# Fitting a minibinder to a Pedobacter L,D-TPase domain protein

The target was an L,D-TPase catalytic domain-containing protein from Pedobacter sp., possibly a single domain of a longer chain. Its binding site combined a helical surface near the N-terminus with neighbouring strands and a loop near the C-terminus.

Target sequence: MDLAEFGGRLYKAVTYETALIEAEENFTLRSLVNKVLVVKNERKMYLLKDGKPVKTFTVALGRNPVGQKEYEGDGKTPEGIYILDWQKWNSSTFHSFHISYPNEIDLARAKKKKLTAGSYIMVHGTSKGVKKRKDWTNGCIALNNTDMAEFKRIVFQDTPIEIRK

The starting minibinder, 82 residues long: NKEKFEKIRKIRIKALKEIKAKEKDPEVKEAIQILIEILEGKKKVKLFSYREKAKGNRKLLFVFEIMQRIISEHRQMKAEAQ

A model of the two together, with the target as the first chain:
Amino acid sequence: MDLAEFGGRLYKAVTYETALIEAEENFTLRSLVNKVLVVKNERKMYLLKDGKPVKTFTVALGRNPVGQKEYEGDGKTPEGIYILDWQKWNSSTFHSFHISYPNEIDLARAKKKKLTAGSYIMVHGTSKGVKKRKDWTNGCIALNNTDMAEFKRIVFQDTPIEIRK
Amino acid sequence: NKEKFEKIRKIRIKALKEIKAKEKDPEVKEAIQILIEILEGKKKVKLFSYREKAKGNRKLLFVFEIMQRIISEHRQMKAEAQ
Repeated sequence: MDLAEFGGRLYKAVTYETALIEAEENFTLRSLVNKVLVVKNERKMYLLKDGKPVKTFTVALGRNPVGQKEYEGDGKTPEGIYILDWQKWNSSTFHSFHISYPNEIDLARAKKKKLTAGSYIMVHGTSKGVKKRKDWTNGCIALNNTDMAEFKRIVFQDTPIEIRK
Repeated sequence: NKEKFEKIRKIRIKALKEIKAKEKDPEVKEAIQILIEILEGKKKVKLFSYREKAKGNRKLLFVFEIMQRIISEHRQMKAEAQ
């Protein structure tokens, strides 16, 4: 038995029951939410179950928060319907969920204007020292870390997210 | 680093096929197969659509937690390899 195989077996044996408990708790919480709605004008994010808010968070938007994102670097948070399709653990902003921007509509809009739509629009937490202004991202949607920790536990991967004006 | 992404992807697919072959729970086998197909680029299945099928199956709930991490790493590495 090599060292890596032994270490893997030891870690699993010690943590297995805890992982099962956490998975059950996460399932219970995640059954409470089937859609995320961000209303940019309100600076609010609603975690929804069948259209009814279960949780509400305050968000920070891109530094140019009014209007639809049209190109890479415009500082705008996109508007549209997307999926939270992958995550990044232990990021500099605590935790991140990727928003599936650009979608086909965004790509078509950028192409028509001969622009690059951009990428890497996330829902994420906040690093220290970033609270100098209300809307401070390059287009991402930021939560405080207490709220991001709750978001991470409640929101399942591939949950739809709608971002409205 | 496209070459590194493809090496890791192939290693992960091989390991998952071996785990699937030994797995006895048909729901867990199906989940592992879905994961393999996602890594192979053959399937666009969303885990969200399957989460209710795991109700009452603790092992499958745990597998879905692991799948979220593996799929996220795959998608991130793929994007970075572009």

At the outset, binder helix 4 lay across target residues including Leu20, Glu24, Phe27 and Trp86, while helix 3 met the target around Phe156 and Asp158. All structures and binding changes described here were computed, not measured. A script chose the substitutions, and each candidate was built on and compared with the best design so far, called the working design.

## Candidate 1: p.Arg51Tyr

Arg51, in binder helix 3, hydrogen-bonded to the backbone of target Val33 and rested against Phe156. The predicted verdict on tyrosine was strongly beneficial.

Tyr51 kept the Phe156 contact, added packing against target Phe27 and Arg30, and hydrogen-bonded to Arg30. Its ring probably suited the aromatic neighbours while its hydroxyl offered a polar partner. Elsewhere, binder Ile19 gained contacts near the target's N-terminus, and Lys46 and Phe48 lost some around target Asp158. This became the working design.

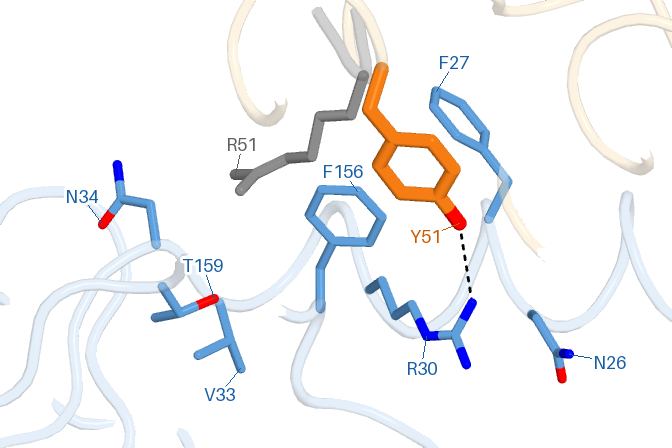
The p.Arg51Tyr site, with the old side chain in gray, the new one in orange, and target residues including Phe27, Arg30 and Phe156 in blue. The close-ups each come from a single predicted structure, whose polar contacts are dashed; only those that persist from model to model count as bonds in the text.

## Candidate 2: p.Phe62Asn

Phe62, in binder helix 4, nestled among target Leu3, Gly7, Tyr11, Tyr16, Ala19 and Leu20. In the model, the asparagine variant looked like a far worse binder than the working design.

Asn62 only grazed target Ala19, Leu20 and Ala23, and binder Tyr51 lost its hydrogen bond to target Arg30. A small amide was probably a poor replacement for a ring in this largely hydrophobic pocket. Phe62 stayed.

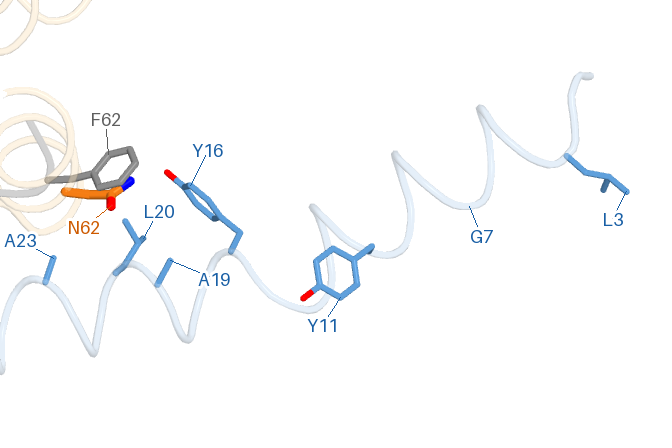
The p.Phe62Asn site with target Leu3, Tyr11, Tyr16, Ala19 and Leu20.

## Candidate 3: p.Arg12Asn

Arg12, in binder helix 1, had no consistent contact with the target. As far as predicted binding went, asparagine was beneficial.

Asn12 hydrogen-bonded to target Arg9, and binder Arg58 gained a salt bridge with target Glu24. Swapping a positive charge for a neutral hydrogen-bond acceptor plausibly made a better neighbour for the target's arginine. The substitution was carried forward.

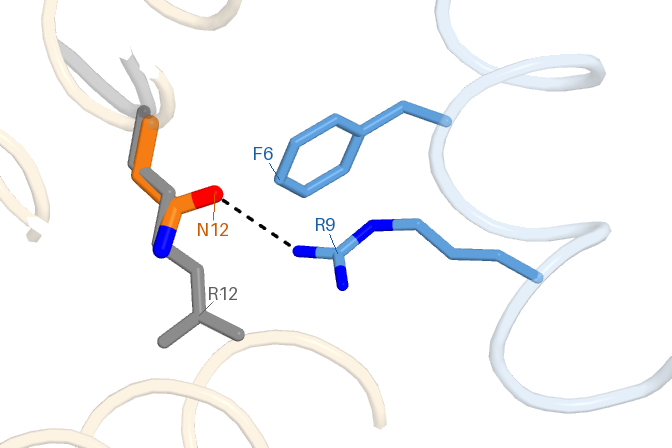
The p.Arg12Asn site beside target Phe6 and Arg9.

## Candidate 4: p.Ile19Val + p.Tyr51His + p.Arg69Gln

Binder Ile19, in helix 1, touched target Asp2, Leu3 and Phe6. Tyr51 sat against target Phe27, Arg30 and Phe156, and Arg69, in helix 4, against target Leu10 and Trp89. With all three replaced, the binder was predicted to bind less readily.

Each new residue kept its predecessor's packing partners, and Val19 added target Met1, but His51 lacked the hydrogen bond to Arg30. That loss was a plausible cause, although the three effects could not be separated. None was kept.

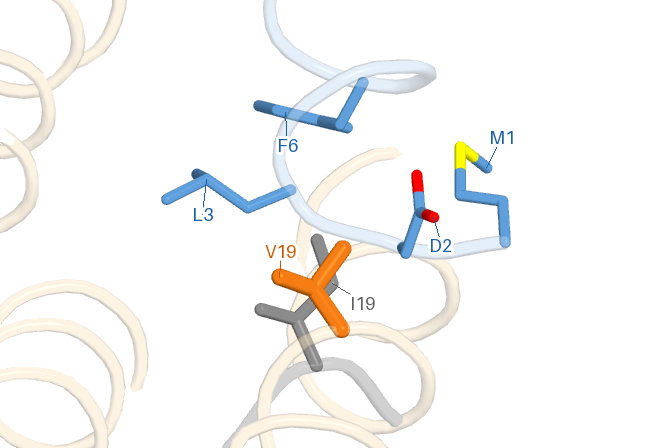
The p.Ile19Val site with target Met1, Asp2, Leu3 and Phe6.

## Candidate 5: p.Leu61Ile

Leu61, in binder helix 4, lay against target Ala23, Glu24 and Phe27. The computed verdict on its isomer was detrimental.

Ile61 no longer reached Glu24. Binder Phe64 also lost contact with target Phe156, and binder Gln68 lost a hydrogen bond to the backbone of target Gln157. Branching closer to the main chain may have disturbed how the helix sat. Leucine was retained.

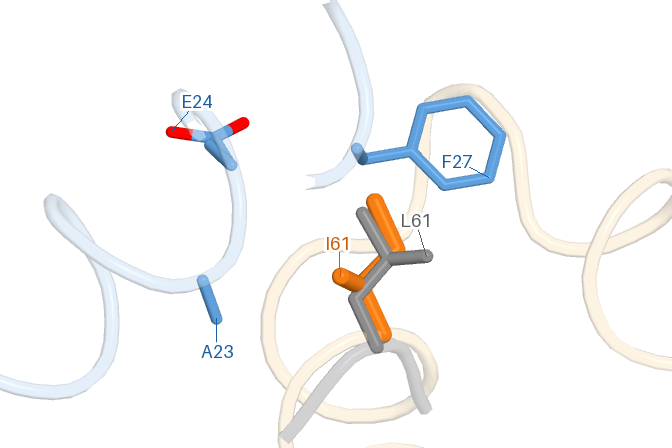
The p.Leu61Ile site facing target Ala23, Glu24 and Phe27.

## Candidate 6: p.Glu73Gln

Glu73, in binder helix 4, only brushed target Leu10. The modelled glutamine variant looked like a worse binder than the working design.

Gln73 made no lasting target contact, and a backbone hydrogen bond between binder Gln68 and target Gln157 disappeared. These small changes did not clearly explain the result. The substitution was dropped.

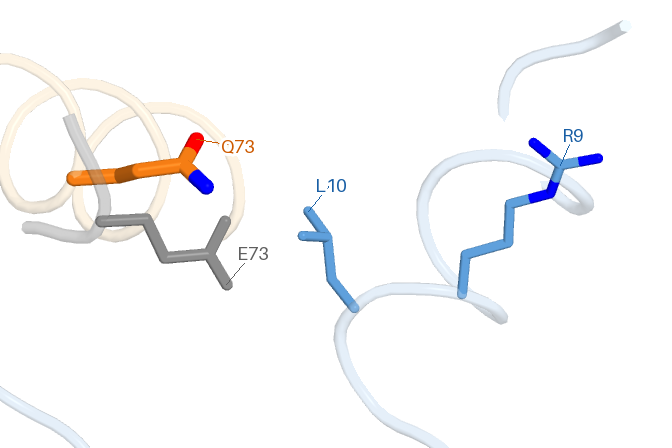
The p.Glu73Gln site near target Arg9 and Leu10.

## Candidate 7: p.Leu47Tyr

Leu47, in binder helix 3, leaned on target Phe156 and made a backbone hydrogen bond to Asp158. For predicted binding, tyrosine was detrimental.

Tyr47 still touched Phe156, but now bonded to Asp158 through its side chain. The bulky ring may have cost the binder its close backbone approach. The working design was unchanged.

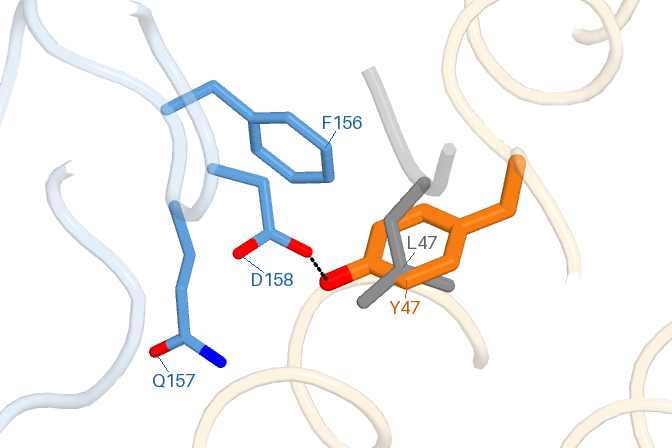
The p.Leu47Tyr site with target Phe156, Gln157 and Asp158.

## Candidate 8: p.Arg58His

Arg58, in binder helix 4, formed salt bridges with target Glu17 and Glu24 and lay against Leu20. With histidine there, the binder was expected to bind much less readily.

His58 touched Leu20 and hydrogen-bonded to Glu24, but formed no salt bridge. Shorter and mostly uncharged, histidine probably complemented this acidic patch less well. Arginine stayed.

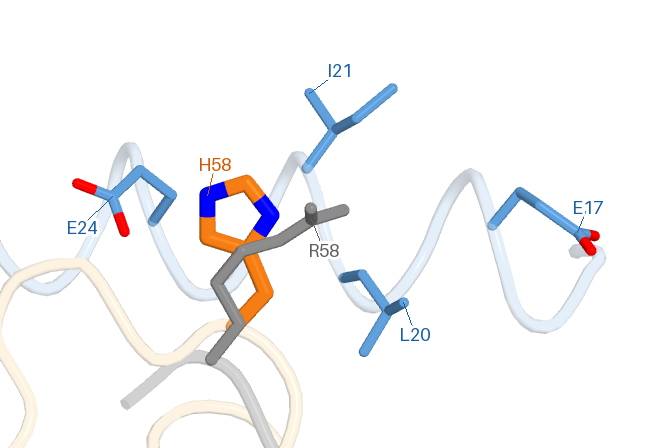
The p.Arg58His site with target Glu17, Leu20, Ile21 and Glu24.

## Candidate 9: p.Lys55Leu

Lys55, in the binder loop between helices 3 and 4, rested on target Phe27. The model judged leucine strongly detrimental.

Leu55 still touched Phe27, but binder Tyr51 lost its hydrogen bond to target Arg30. The branched side chain may have unsettled that neighbouring interaction, though the contacts hardly explained so large a drop. It was not kept.

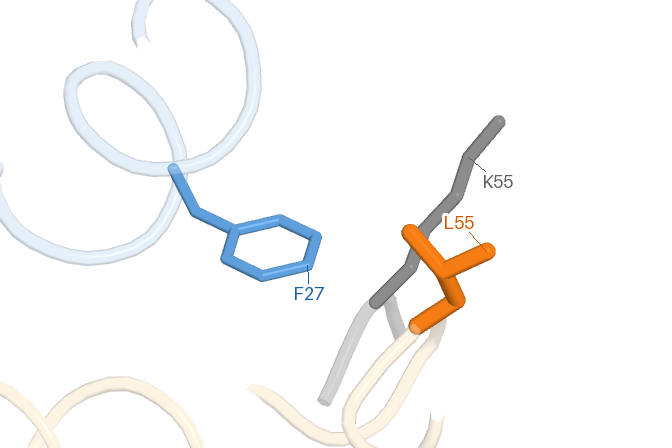
The p.Lys55Leu site beside target Phe27.

## Candidate 10: p.Lys46Asn + p.Leu47Ile + p.Phe48Arg

Binder loop residue Lys46 skimmed target Asp158. In helix 3, Leu47 met target Phe156 and Asp158, while Phe48 touched target Asn34 and Phe156. In the prediction, this variant looked like a better binder than the working design.

Asn46 hydrogen-bonded to the backbone of Asp158, and Ile47 kept leucine's contacts while adding packing against Asp158. Arg48 retained phenylalanine's partners and hydrogen-bonded to target Thr159 and the Val33 backbone.

This richer polar network probably outweighed the loss of binder Arg58's salt bridge to target Glu24 and of a backbone hydrogen bond from binder Gln68 to target Gln157. No single substitution could be credited, and all three entered the working design.

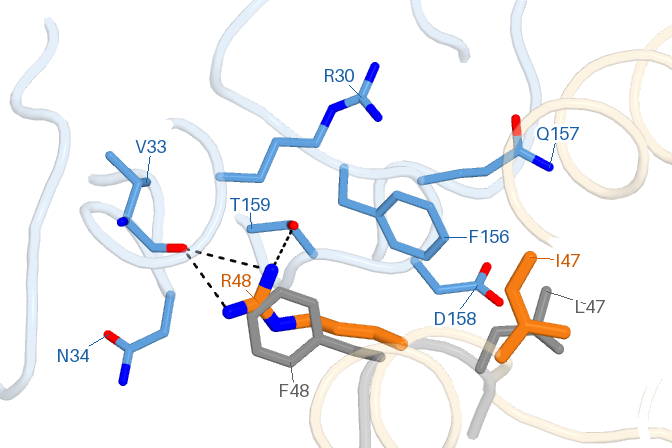
The p.Leu47Ile + p.Phe48Arg sites with target Val33, Asn34, Phe156, Asp158 and Thr159.

## Candidate 11: p.Arg69Leu

Arg69, in binder helix 4, lay against target Leu10 and Trp89. As far as computed binding went, leucine was roughly neutral.

Leu69 kept those partners and added target Tyr11. This suggested that arginine had contributed mainly packing, which leucine could supply without a charge. The working design kept Arg69.

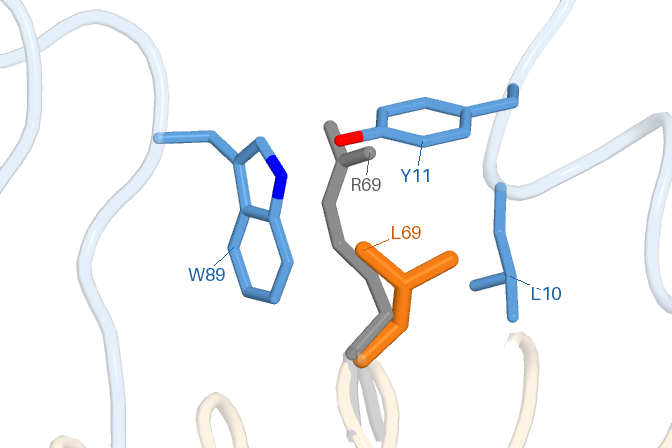
The p.Arg69Leu site with target Leu10, Tyr11 and Trp89.

## Candidate 12: p.Lys55Ser + p.Phe62His + p.Glu73Ala

Binder loop residue Lys55 touched target Phe27. In helix 4, Phe62 filled the target pocket around Tyr11 and Leu20, while Glu73 had no stable partner on the target. With all three substituted, the binder was predicted to bind about as before.

Ser55 still met Phe27, His62 touched only Leu20, and Ala73 stayed clear of the target. Binder helix 1 also lost some contacts. Histidine's ring may have stood in for phenylalanine better than asparagine had, or the other substitutions may have compensated; the contacts did not settle it. The set was not adopted.

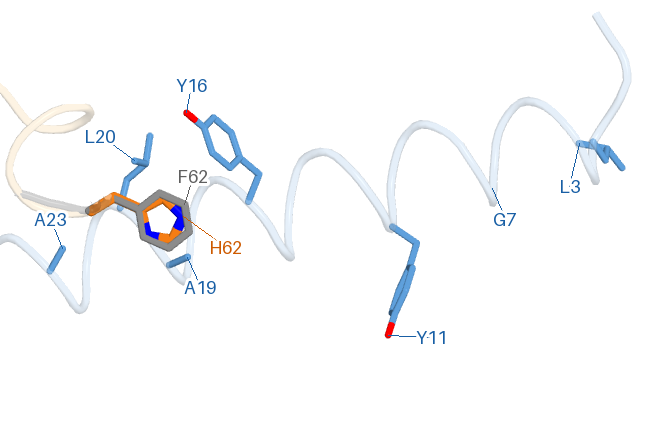
The p.Phe62His site with target Leu3, Tyr11, Tyr16, Ala19 and Leu20.

## Candidate 13: p.Ile19Lys

Ile19, in binder helix 1, contacted target Asp2, Leu3 and Phe6. The predicted effect of lysine was essentially inconsequential.

Lys19 touched only Leu3, and binder Ala15 and Leu16 parted from target Phe6. Packing along this edge apparently contributed little. Ile19 remained.

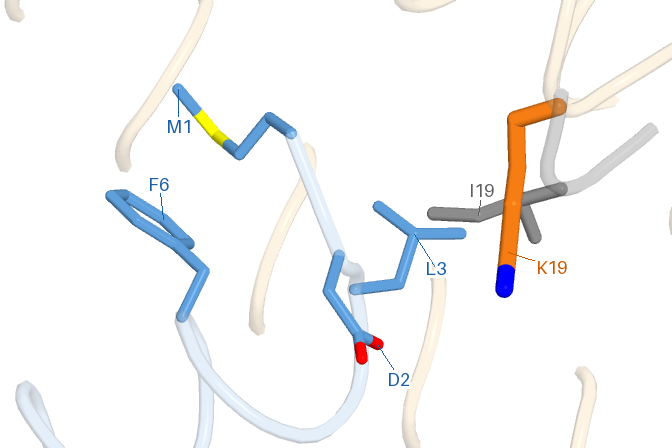
The p.Ile19Lys site with target Met1, Asp2, Leu3 and Phe6.

## Candidate 14: p.Lys55Leu

Binder Lys55, still resting on target Phe27, was again changed to leucine, now with Asn46, Ile47 and Arg48 present. The modelled variant looked like a worse binder than the working design.

Leu55 kept the Phe27 contact, and binder Arg48 and Arg58 gained polar interactions, but Tyr51 again lost its hydrogen bond to target Arg30. The repeat strengthened the inference that leucine disturbed this bond. Lysine stayed.

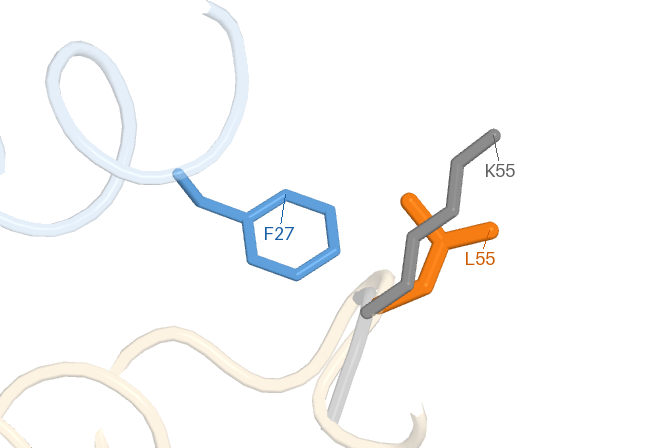
The p.Lys55Leu site and target Phe27.

## Candidate 15: p.Leu16Val

Leu16, in binder helix 1, leaned on target Phe6. For predicted binding, valine was about neutral.

The shorter Val16 had no persistent target contact, and binder Lys59 and Phe62 lost touch with target Leu3. These contacts seemed dispensable, but the substitution brought no advantage and was not kept.

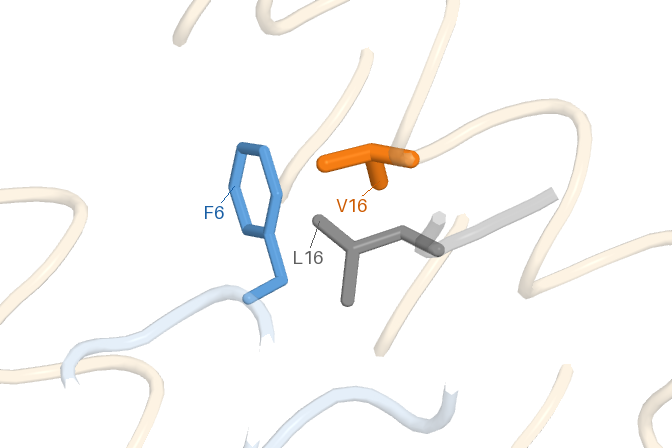
The p.Leu16Val site near target Phe6.

## The final design

The best design was candidate 10, carrying p.Arg12Asn + p.Lys46Asn + p.Leu47Ile + p.Phe48Arg + p.Arg51Tyr. It was predicted to bind far better than the starting design, and its interface was modelled with confidence.

Final sequence: NKEKFEKIRKINIKALKEIKAKEKDPEVKEAIQILIEILEGKKKVNIRSYYEKAKGNRKLLFVFEIMQRIISEHRQMKAEAQ

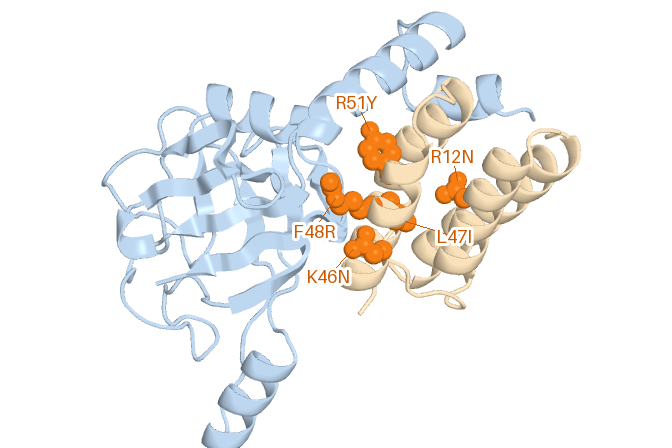
The whole final complex, with the target in pale blue, the binder in pale orange, and side chains that differ from the start as orange spheres.

## What this target wants from a binder

The predictions most clearly favored tyrosine at binder position 51, packed against target Phe27 and Phe156 and hydrogen-bonded to Arg30. Every candidate that lost this bond fared worse. They also favored a neutral amide at position 12, facing target Arg9, and the combination of Asn46, Ile47 and Arg48 for hydrogen bonds to target Val33, Asp158 and Thr159.

Along binder helix 4, the predictions favored a long, positive side chain at 58 near the target's glutamates, although its salt bridges did not persist in the final model. They preferred leucine at 61 and a ring at 62, where histidine was tested only alongside other substitutions. Binder Glu65, Gln68, Ser72 and Arg75 supplied further polar contacts but were never varied. Positions 16, 19 and 69 each tolerated the single substitution tried there.

The changes to avoid, according to the predictions, were leucine at 55, histidine at 58 and asparagine at 62, followed by tyrosine at 47, isoleucine at 61 and, for unclear reasons, glutamine at 73.